Substitutions in a nanobody against a bacterial Mrr-like N-terminal domain

The starting design was a nanobody (VHH) modelled against a largely helical face of its target, the bacterial restriction system protein Mrr-like N-terminal domain-containing protein.

Target sequence: METKKINEEIQNYVLKIINDQFMYSEEIVDKCLEFFGDRISTPNPKLTIKNQIKILSDEKLVAYYHGYKITAKGKAQI

Starting nanobody: QVQLVESGGALVQPGGSLRLSCAASGFTFRNAIVRWYRQAPGKEREWVAAIDTSLDIITYEDSVKGRFTISRDDARNTVYLQMNSLKPEDTAVYYCAAKKASIGRYTSYSKEPFHWGQGTQVTVSS

Predicted complex (target, then binder):
Amino acid sequence: METKKINEEIQNYVLKIINDQFMYSEEIVDKCLEFFGDRISTPNPKLTIKNQIKILSDEKLVAYYHGYKITAKGKAQI
Amino acid sequence: QVQLVESGGALVQPGGSLRLSCAASGFTFRNAIVRWYRQAPGKEREWVAAIDTSLDIITYEDSVKGRFTISRDDARNTVYLQMNSLKPEDTAVYYCAAKKASIGRYTSYSKEPFHWGQGTQVTVSS
Repeated sequence: METKKINEEIQNYVLKIINDQFMYSEEIVDKCLEFFGDRISTPNPKLTIKNQIKILSDEKLVAYYHGYKITAKGKAQI
Repeated sequence: QVQLVESGGALVQPGGSLRLSCAASGFTFRNAIVRWYRQAPGKEREWVAAIDTSLDIITYEDSVKGRFTISRDDARNTVYLQMNSLKPEDTAVYYCAAKKASIGRYTSYSKEPFHWGQGTQVTVSS
């Protein structure tokens, strides 16, 4: 399903853009919208991206401290 | 003024190779989002590949993965799309589109639109 595939791509991109830096959620959303564009075809692309960030956090692949940072577990997945 | 000019489109046999170029003026690819699109006759334009040049993050549409490769030459301010193992279904006008990538210290993304080239025709036919 195209939506499931794009969500996985969003998660991977998020892990990569924060691999060497902390980043606030608004900045992550902006970079995802910039990179993916119309490929995020859901009614609310910002919410779609925020949901992927939440999934990454729930799975302990990223953590929040003055912005999101990748964890060791997250680094193993890129 | 920003201008993107695609070139390298040609008629080739199935299984052949082409390298498309997207040359920029008034714009640098050193810190950019660059996307390749294609549009076949009677079809909607579709995304083909993208690169975030600041991070060297590249992704490809599934049907071209393993056959197409994005590369770049910063000295010539040019992005390339190497197309190998070409198939008749790759026949299309190919477009590059680009904008400056948001820098990690920005609090909001750039409001500037993507700039588009004019397109270059690729025809894969016996």

Numbering is sequential along each chain, not by an antibody scheme. The binder's Ile33, Arg35, Ala50, Asp52 and Thr59 gathered around target Phe35, while its Lys99 and Ser102 reached target Glu34. Binder Leu55 and Ile57 covered the target helix bearing Tyr13, Lys16 and Ile17, and framework residues Trp47 and Asp62 met target Arg39 and Lys5, respectively. Every structure and every rise, fall or lack of change in binding was computed, not measured. Each mutant was built from and compared with the incumbent, the best design up to that point.

With I33Q in CDR1, computed binding went down. Binder Ile33 had rested against target Glu34 and Phe35, and the mutant could not be placed reliably. A polar amide probably suited the neighbouring phenyl ring less well than a hydrocarbon side chain.

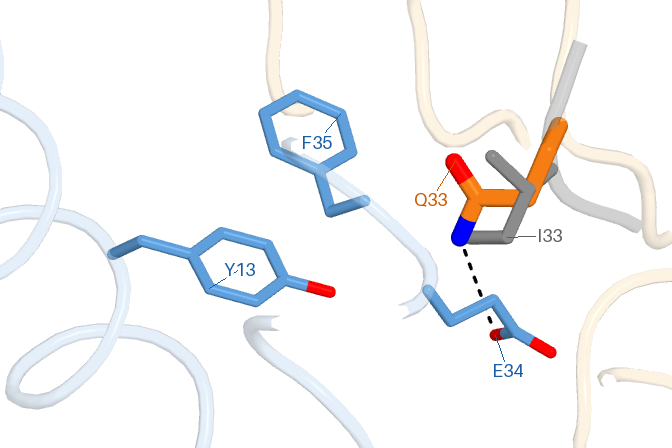
I33Q beside target Tyr13, Glu34 and Phe35, with the old side chain gray, the new one orange and target residues blue. Only one of the repeated predictions is pictured each time, with dashes for its possible hydrogen bonds; the text follows the consensus of the predictions, so the two can differ.

R35N also lowered computed binding. Binder Arg35 had hydrogen-bonded to the backbone of target Glu34 and Phe35, near the end of a helix. No dependable pose emerged for asparagine, which is uncharged and perhaps too short to span that gap.

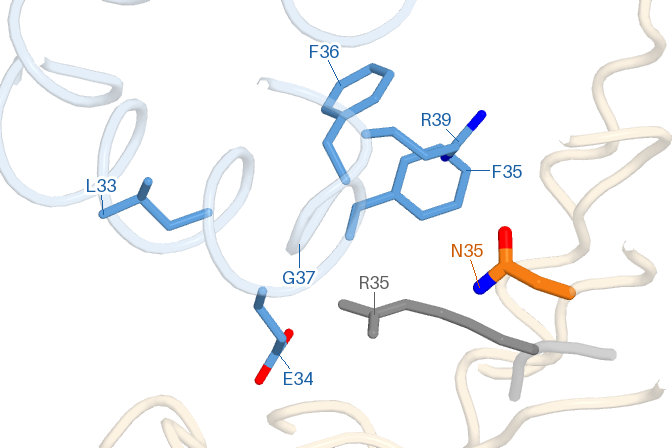
R35N with target Leu33 through Gly37 and Arg39.

R35Y sent computed binding far down. The arginine's backbone hydrogen bonds again gave way to an uncertain pose. A rigid, neutral ring may have fitted poorly where a flexible, positive side chain had approached the target's carbonyls.

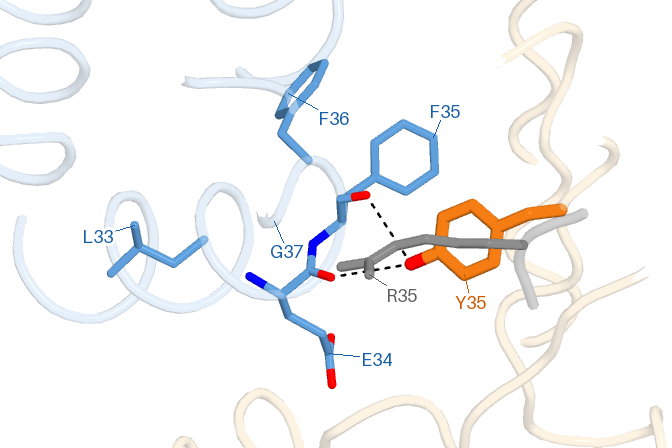
R35Y with target Leu33 through Gly37.

S102T in CDR3 left computed binding about the same. Like serine, threonine hydrogen-bonded through its backbone to target Lys31 and Glu34 and through its hydroxyl to Glu34. The added methyl group seemed to matter little, and serine stayed.

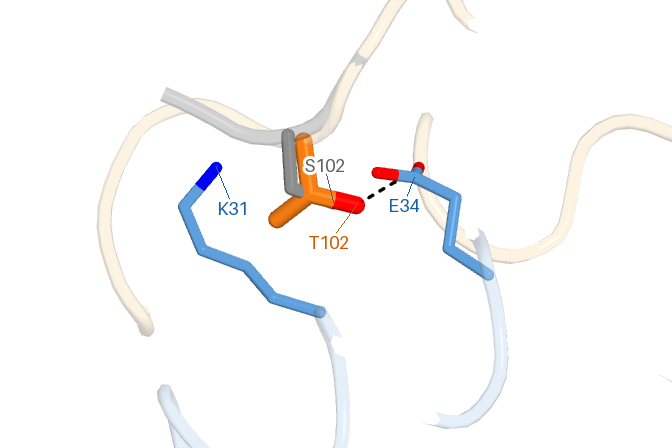
S102T beside target Lys31 and Glu34.

Computed binding held roughly steady with K99R. Arginine preserved the salt bridge to target Glu34 without the lysine's packing against it, and binder Thr59 lost its hydrogen bond to target Glu9. Keeping the charge apparently sufficed in this setting; the substitution was not adopted.

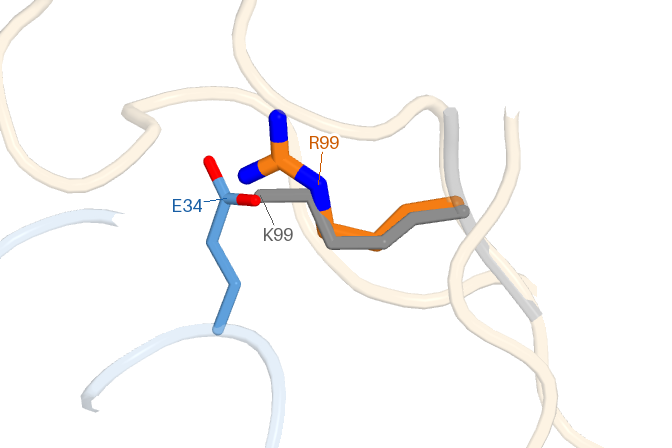
K99R beside target Glu34.

D52N in CDR2 made little difference to computed binding and was not retained. Asparagine, like aspartate, hydrogen-bonded to target Tyr13 and lay against Phe35. Binder Thr59 switched its hydrogen bond from target Glu9 to Arg39, and binder Arg105 gained contact with target Glu27, but removing the charge brought no evident net benefit.

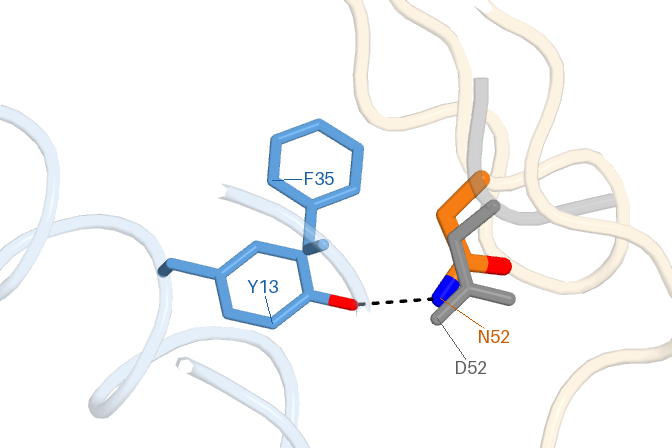
D52N with target Tyr13 and Phe35.

With D52L, computed binding went up greatly. Leucine gave up the hydrogen bond to target Tyr13 and packed against both Tyr13 and Phe35, while binder Thr59 lost its bond to target Glu9. Since neutral asparagine had not helped, the gain probably came from placing a nonpolar side chain against the aromatic rings. This mutant became the incumbent.

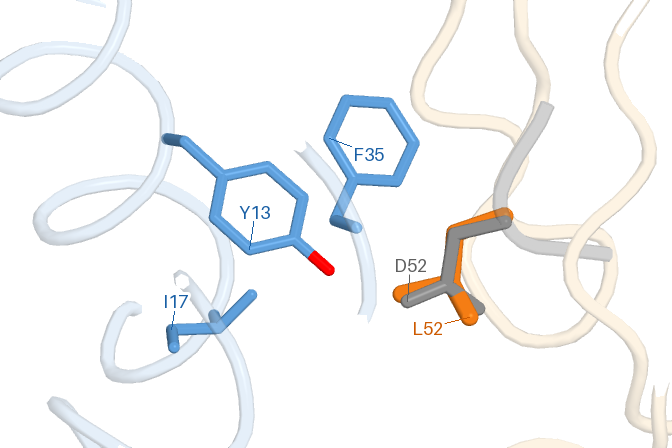
D52L with target Tyr13, Ile17 and Phe35.

Y109W and F114K together brought computed binding down. Tryptophan extended the tyrosine's contact with target Asp30 to Leu33, whereas lysine lost the phenylalanine's faint contact with target Glu34. Binder Lys99 also stopped packing against Glu34, although binder Ser102 gained a hydrogen bond to target Lys31. Looser packing around Glu34 may have outweighed the additions, but neither substitution was tested alone.

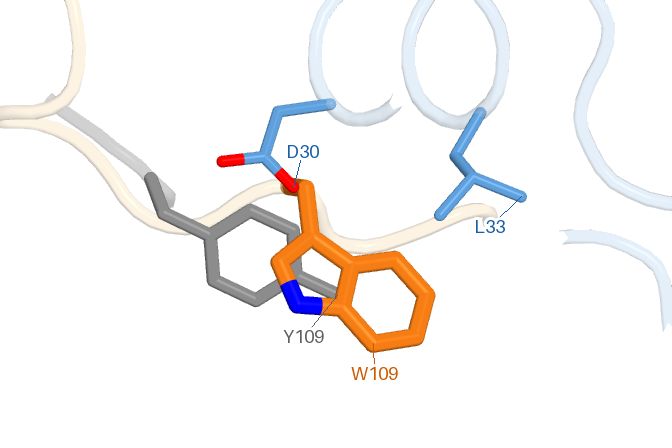
Y109W near target Asp30 and Leu33, with the old binder superimposed on the new pose.

Computed binding fell for the pair G104L and R105E. Leucine only grazed target Glu27 and Lys31, as glycine had, along with Gln21. Binder Arg105 had lain against target Tyr24 and Glu27, whereas glutamate scarcely reached Glu27. Lost packing and repulsion between the acids were plausible causes, though replacing a flexible glycine could also have contributed.

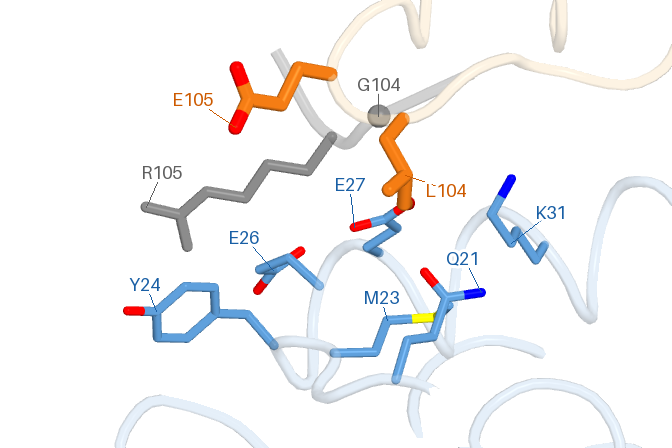
G104L and R105E with target Gln21, Met23, Tyr24, Glu26, Glu27 and Lys31.

R35K left computed binding essentially level, and the incumbent kept arginine. Lysine retained the hydrogen bond to the backbone of target Phe35 but not that to Glu34. Set beside asparagine and tyrosine, this suggested that a long, positive donor mattered more than the exact bonding pattern.

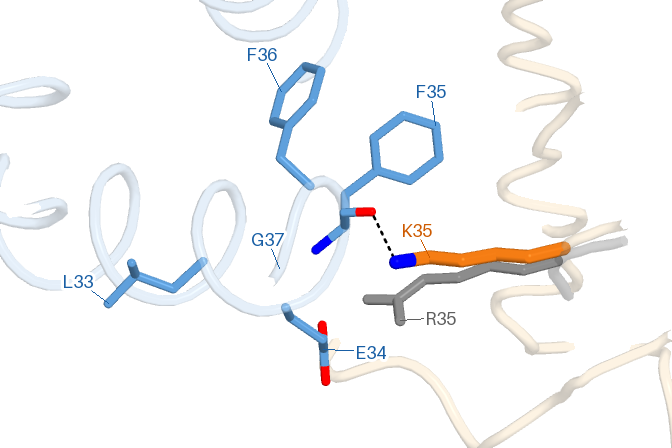
R35K with target Leu33 through Gly37.

Reversing that charge with R35E lowered computed binding. Glutamate made none of the backbone hydrogen bonds and merely brushed target Phe35 and Arg39. Binder Lys99 lost its packing and salt bridge with target Glu34, though binder Ser102 gained a bond to target Lys31. The result fitted a need for a positive donor, since a carboxylate cannot donate to carbonyls.

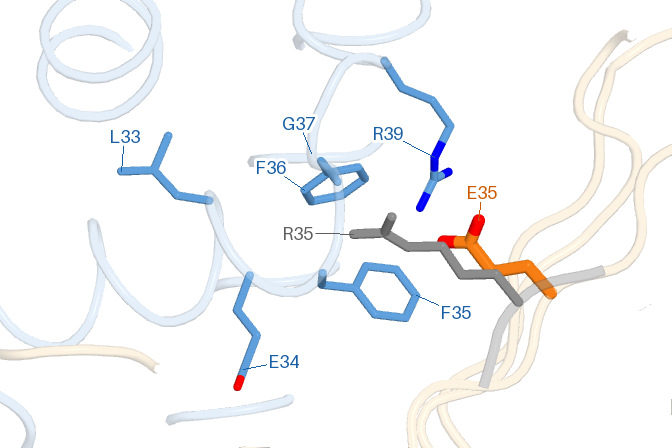
R35E with target Leu33 through Gly37 and Arg39.

Computed binding went down with K99Q. Lysine had packed against target Glu34 and formed a salt bridge with it, whereas glutamine made only marginal contact. The acid appeared to favor a positively charged partner.

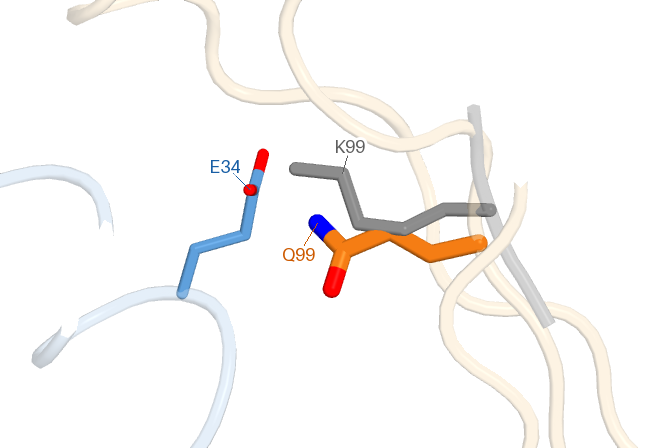
K99Q beside target Glu34.

The CDR3 pair K100P and S110A raised computed binding, and both were carried forward. Proline touched target Glu34 only lightly, as lysine had, and alanine just reached it where serine had made no steady contact. Binder Ser102 gained a hydrogen bond to target Lys31, but that bond had also appeared in poorer mutants. A better-shaped loop was one possible explanation, with neither substitution separately creditable.

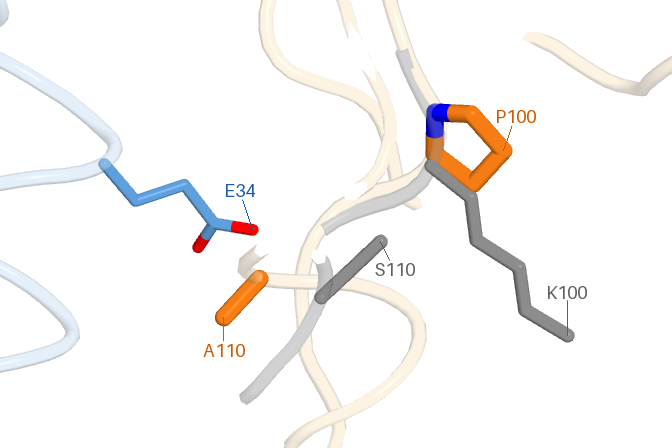
K100P and S110A near target Glu34.

I103T had no appreciable effect on computed binding and was left behind. Isoleucine had skimmed target Lys31, and threonine skimmed both Glu27 and Lys31. So peripheral a side chain could apparently be either nonpolar or polar.

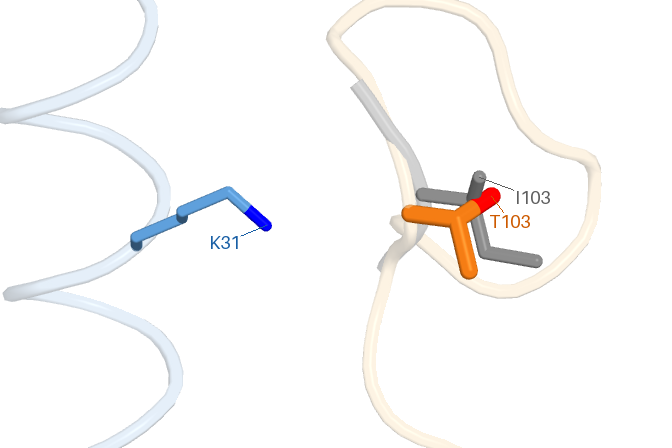
I103T beside target Lys31.

With S108K, computed binding went up, giving a new incumbent. Neither serine nor lysine held any steady contact with the target, so direct contacts did not explain the rise. Nearby, binder Gly104 gained a backbone hydrogen bond to target Lys31, and binder Arg105 settled against target Gln21 and Phe22, suggesting an indirect effect on how CDR3 sat.

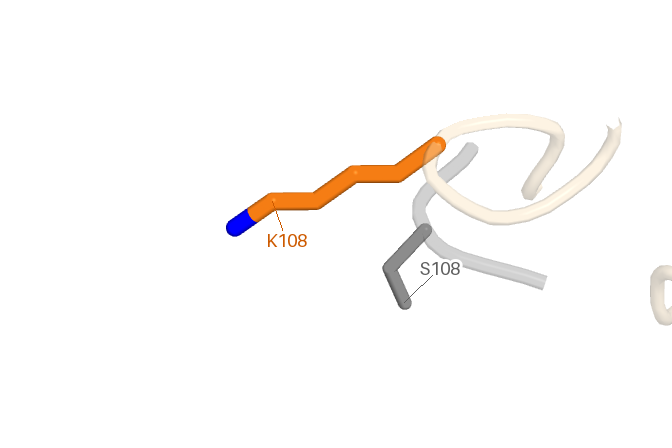
S108K with the old binder superimposed on the new pose and no target residue near enough to draw.

Combining I57V with P100R reduced computed binding. Valine still lay against target Tyr13 and Lys16, and arginine, like proline, only grazed target Glu34. The contacts offered no clear explanation; a smaller nonpolar side chain, a less constrained loop or both could have been responsible.

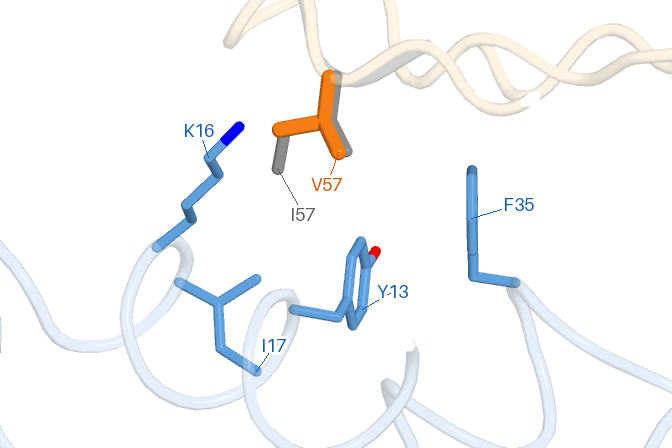
I57V with target Tyr13, Lys16, Ile17 and Phe35.

K99R, made this time in the current incumbent, drove computed binding far down. Arginine kept the salt bridge to target Glu34 and added packing against it. However, binder Gly104 lost its backbone bond to target Lys31, and binder Arg105 lost contact with target Gln21 and Met23. Because the same substitution had earlier been neutral, the altered CDR3 may have had less room for the bulkier group.

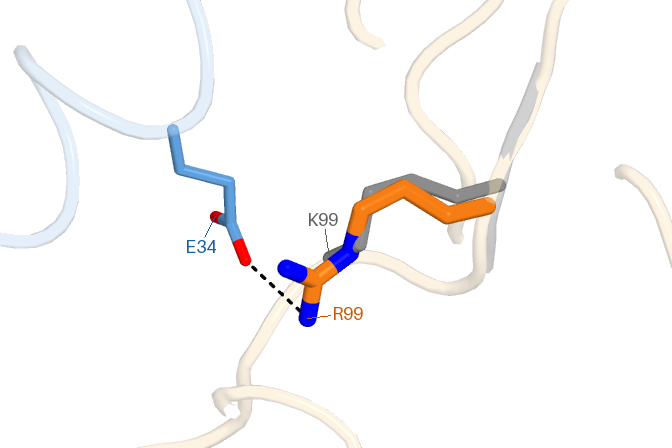
K99R in this incumbent, beside target Glu34.

Computed binding dropped steeply with T59W and A110Y. Tryptophan stayed against target Phe35, replaced the threonine's hydrogen bond to Arg39 with packing, and bonded to Glu9. Tyrosine lay on target Asp30, whereas alanine had lain on Glu34. Binder Trp47 and Lys99 gained packing on target Phe36 and Glu34, respectively, but binder Asp62 lost packing on target Lys5, and binder Ser102 and Gly104 lost hydrogen bonds to target Lys31. Either large ring, or both, may have shifted the interface.

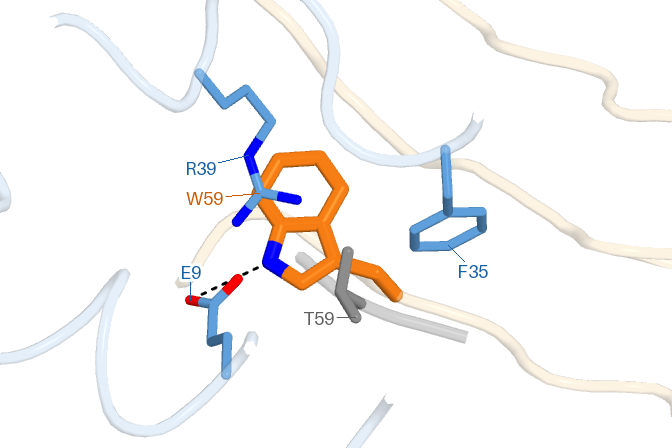
T59W with target Glu9, Phe35 and Arg39.

The best design overall carried D52L, K100P, S108K and S110A. Its computed binding was far above that of the start, and its interface was predicted with confidence.

Final nanobody: QVQLVESGGALVQPGGSLRLSCAASGFTFRNAIVRWYRQAPGKEREWVAAILTSLDIITYEDSVKGRFTISRDDARNTVYLQMNSLKPEDTAVYYCAAKPASIGRYTKYAKEPFHWGQGTQVTVSS

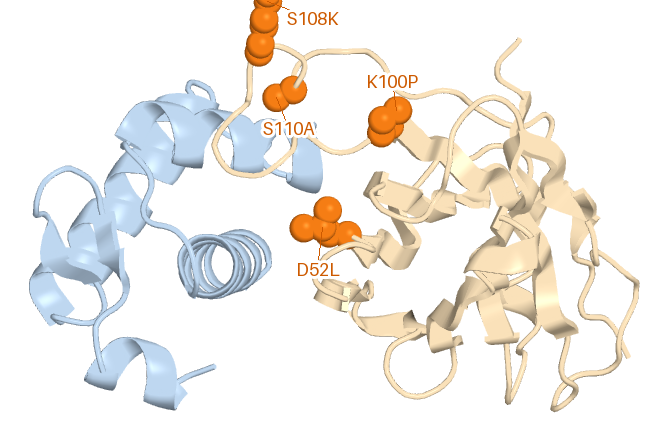
The whole final complex, with the target pale blue, the binder pale orange and side chains that differ from the start as orange spheres.

The predictions favored a binder that covered target Tyr13 and Phe35 with nonpolar side chains, most clearly Leu52, with Ile33 alongside. Binder position 35 called for a long, positive donor to the target backbone, either arginine or lysine, and position 99 was served most dependably by lysine paired with target Glu34. Serine or threonine suited binder position 102. The preferred CDR3 kept Gly104 against target Lys31 and Arg105 against target Gln21 through Tyr24 and Glu27, and it benefited, probably indirectly, from Lys108 and from Pro100 combined with Ala110.

On the binder, the predictions disfavored glutamine at 33 or 99, a short, aromatic or acidic residue at 35, and arginine at 99 once CDR3 had changed. They also went against Y109W with F114K, G104L with R105E, I57V with P100R, and especially the bulky combination of T59W with A110Y, although these were judged only as pairs.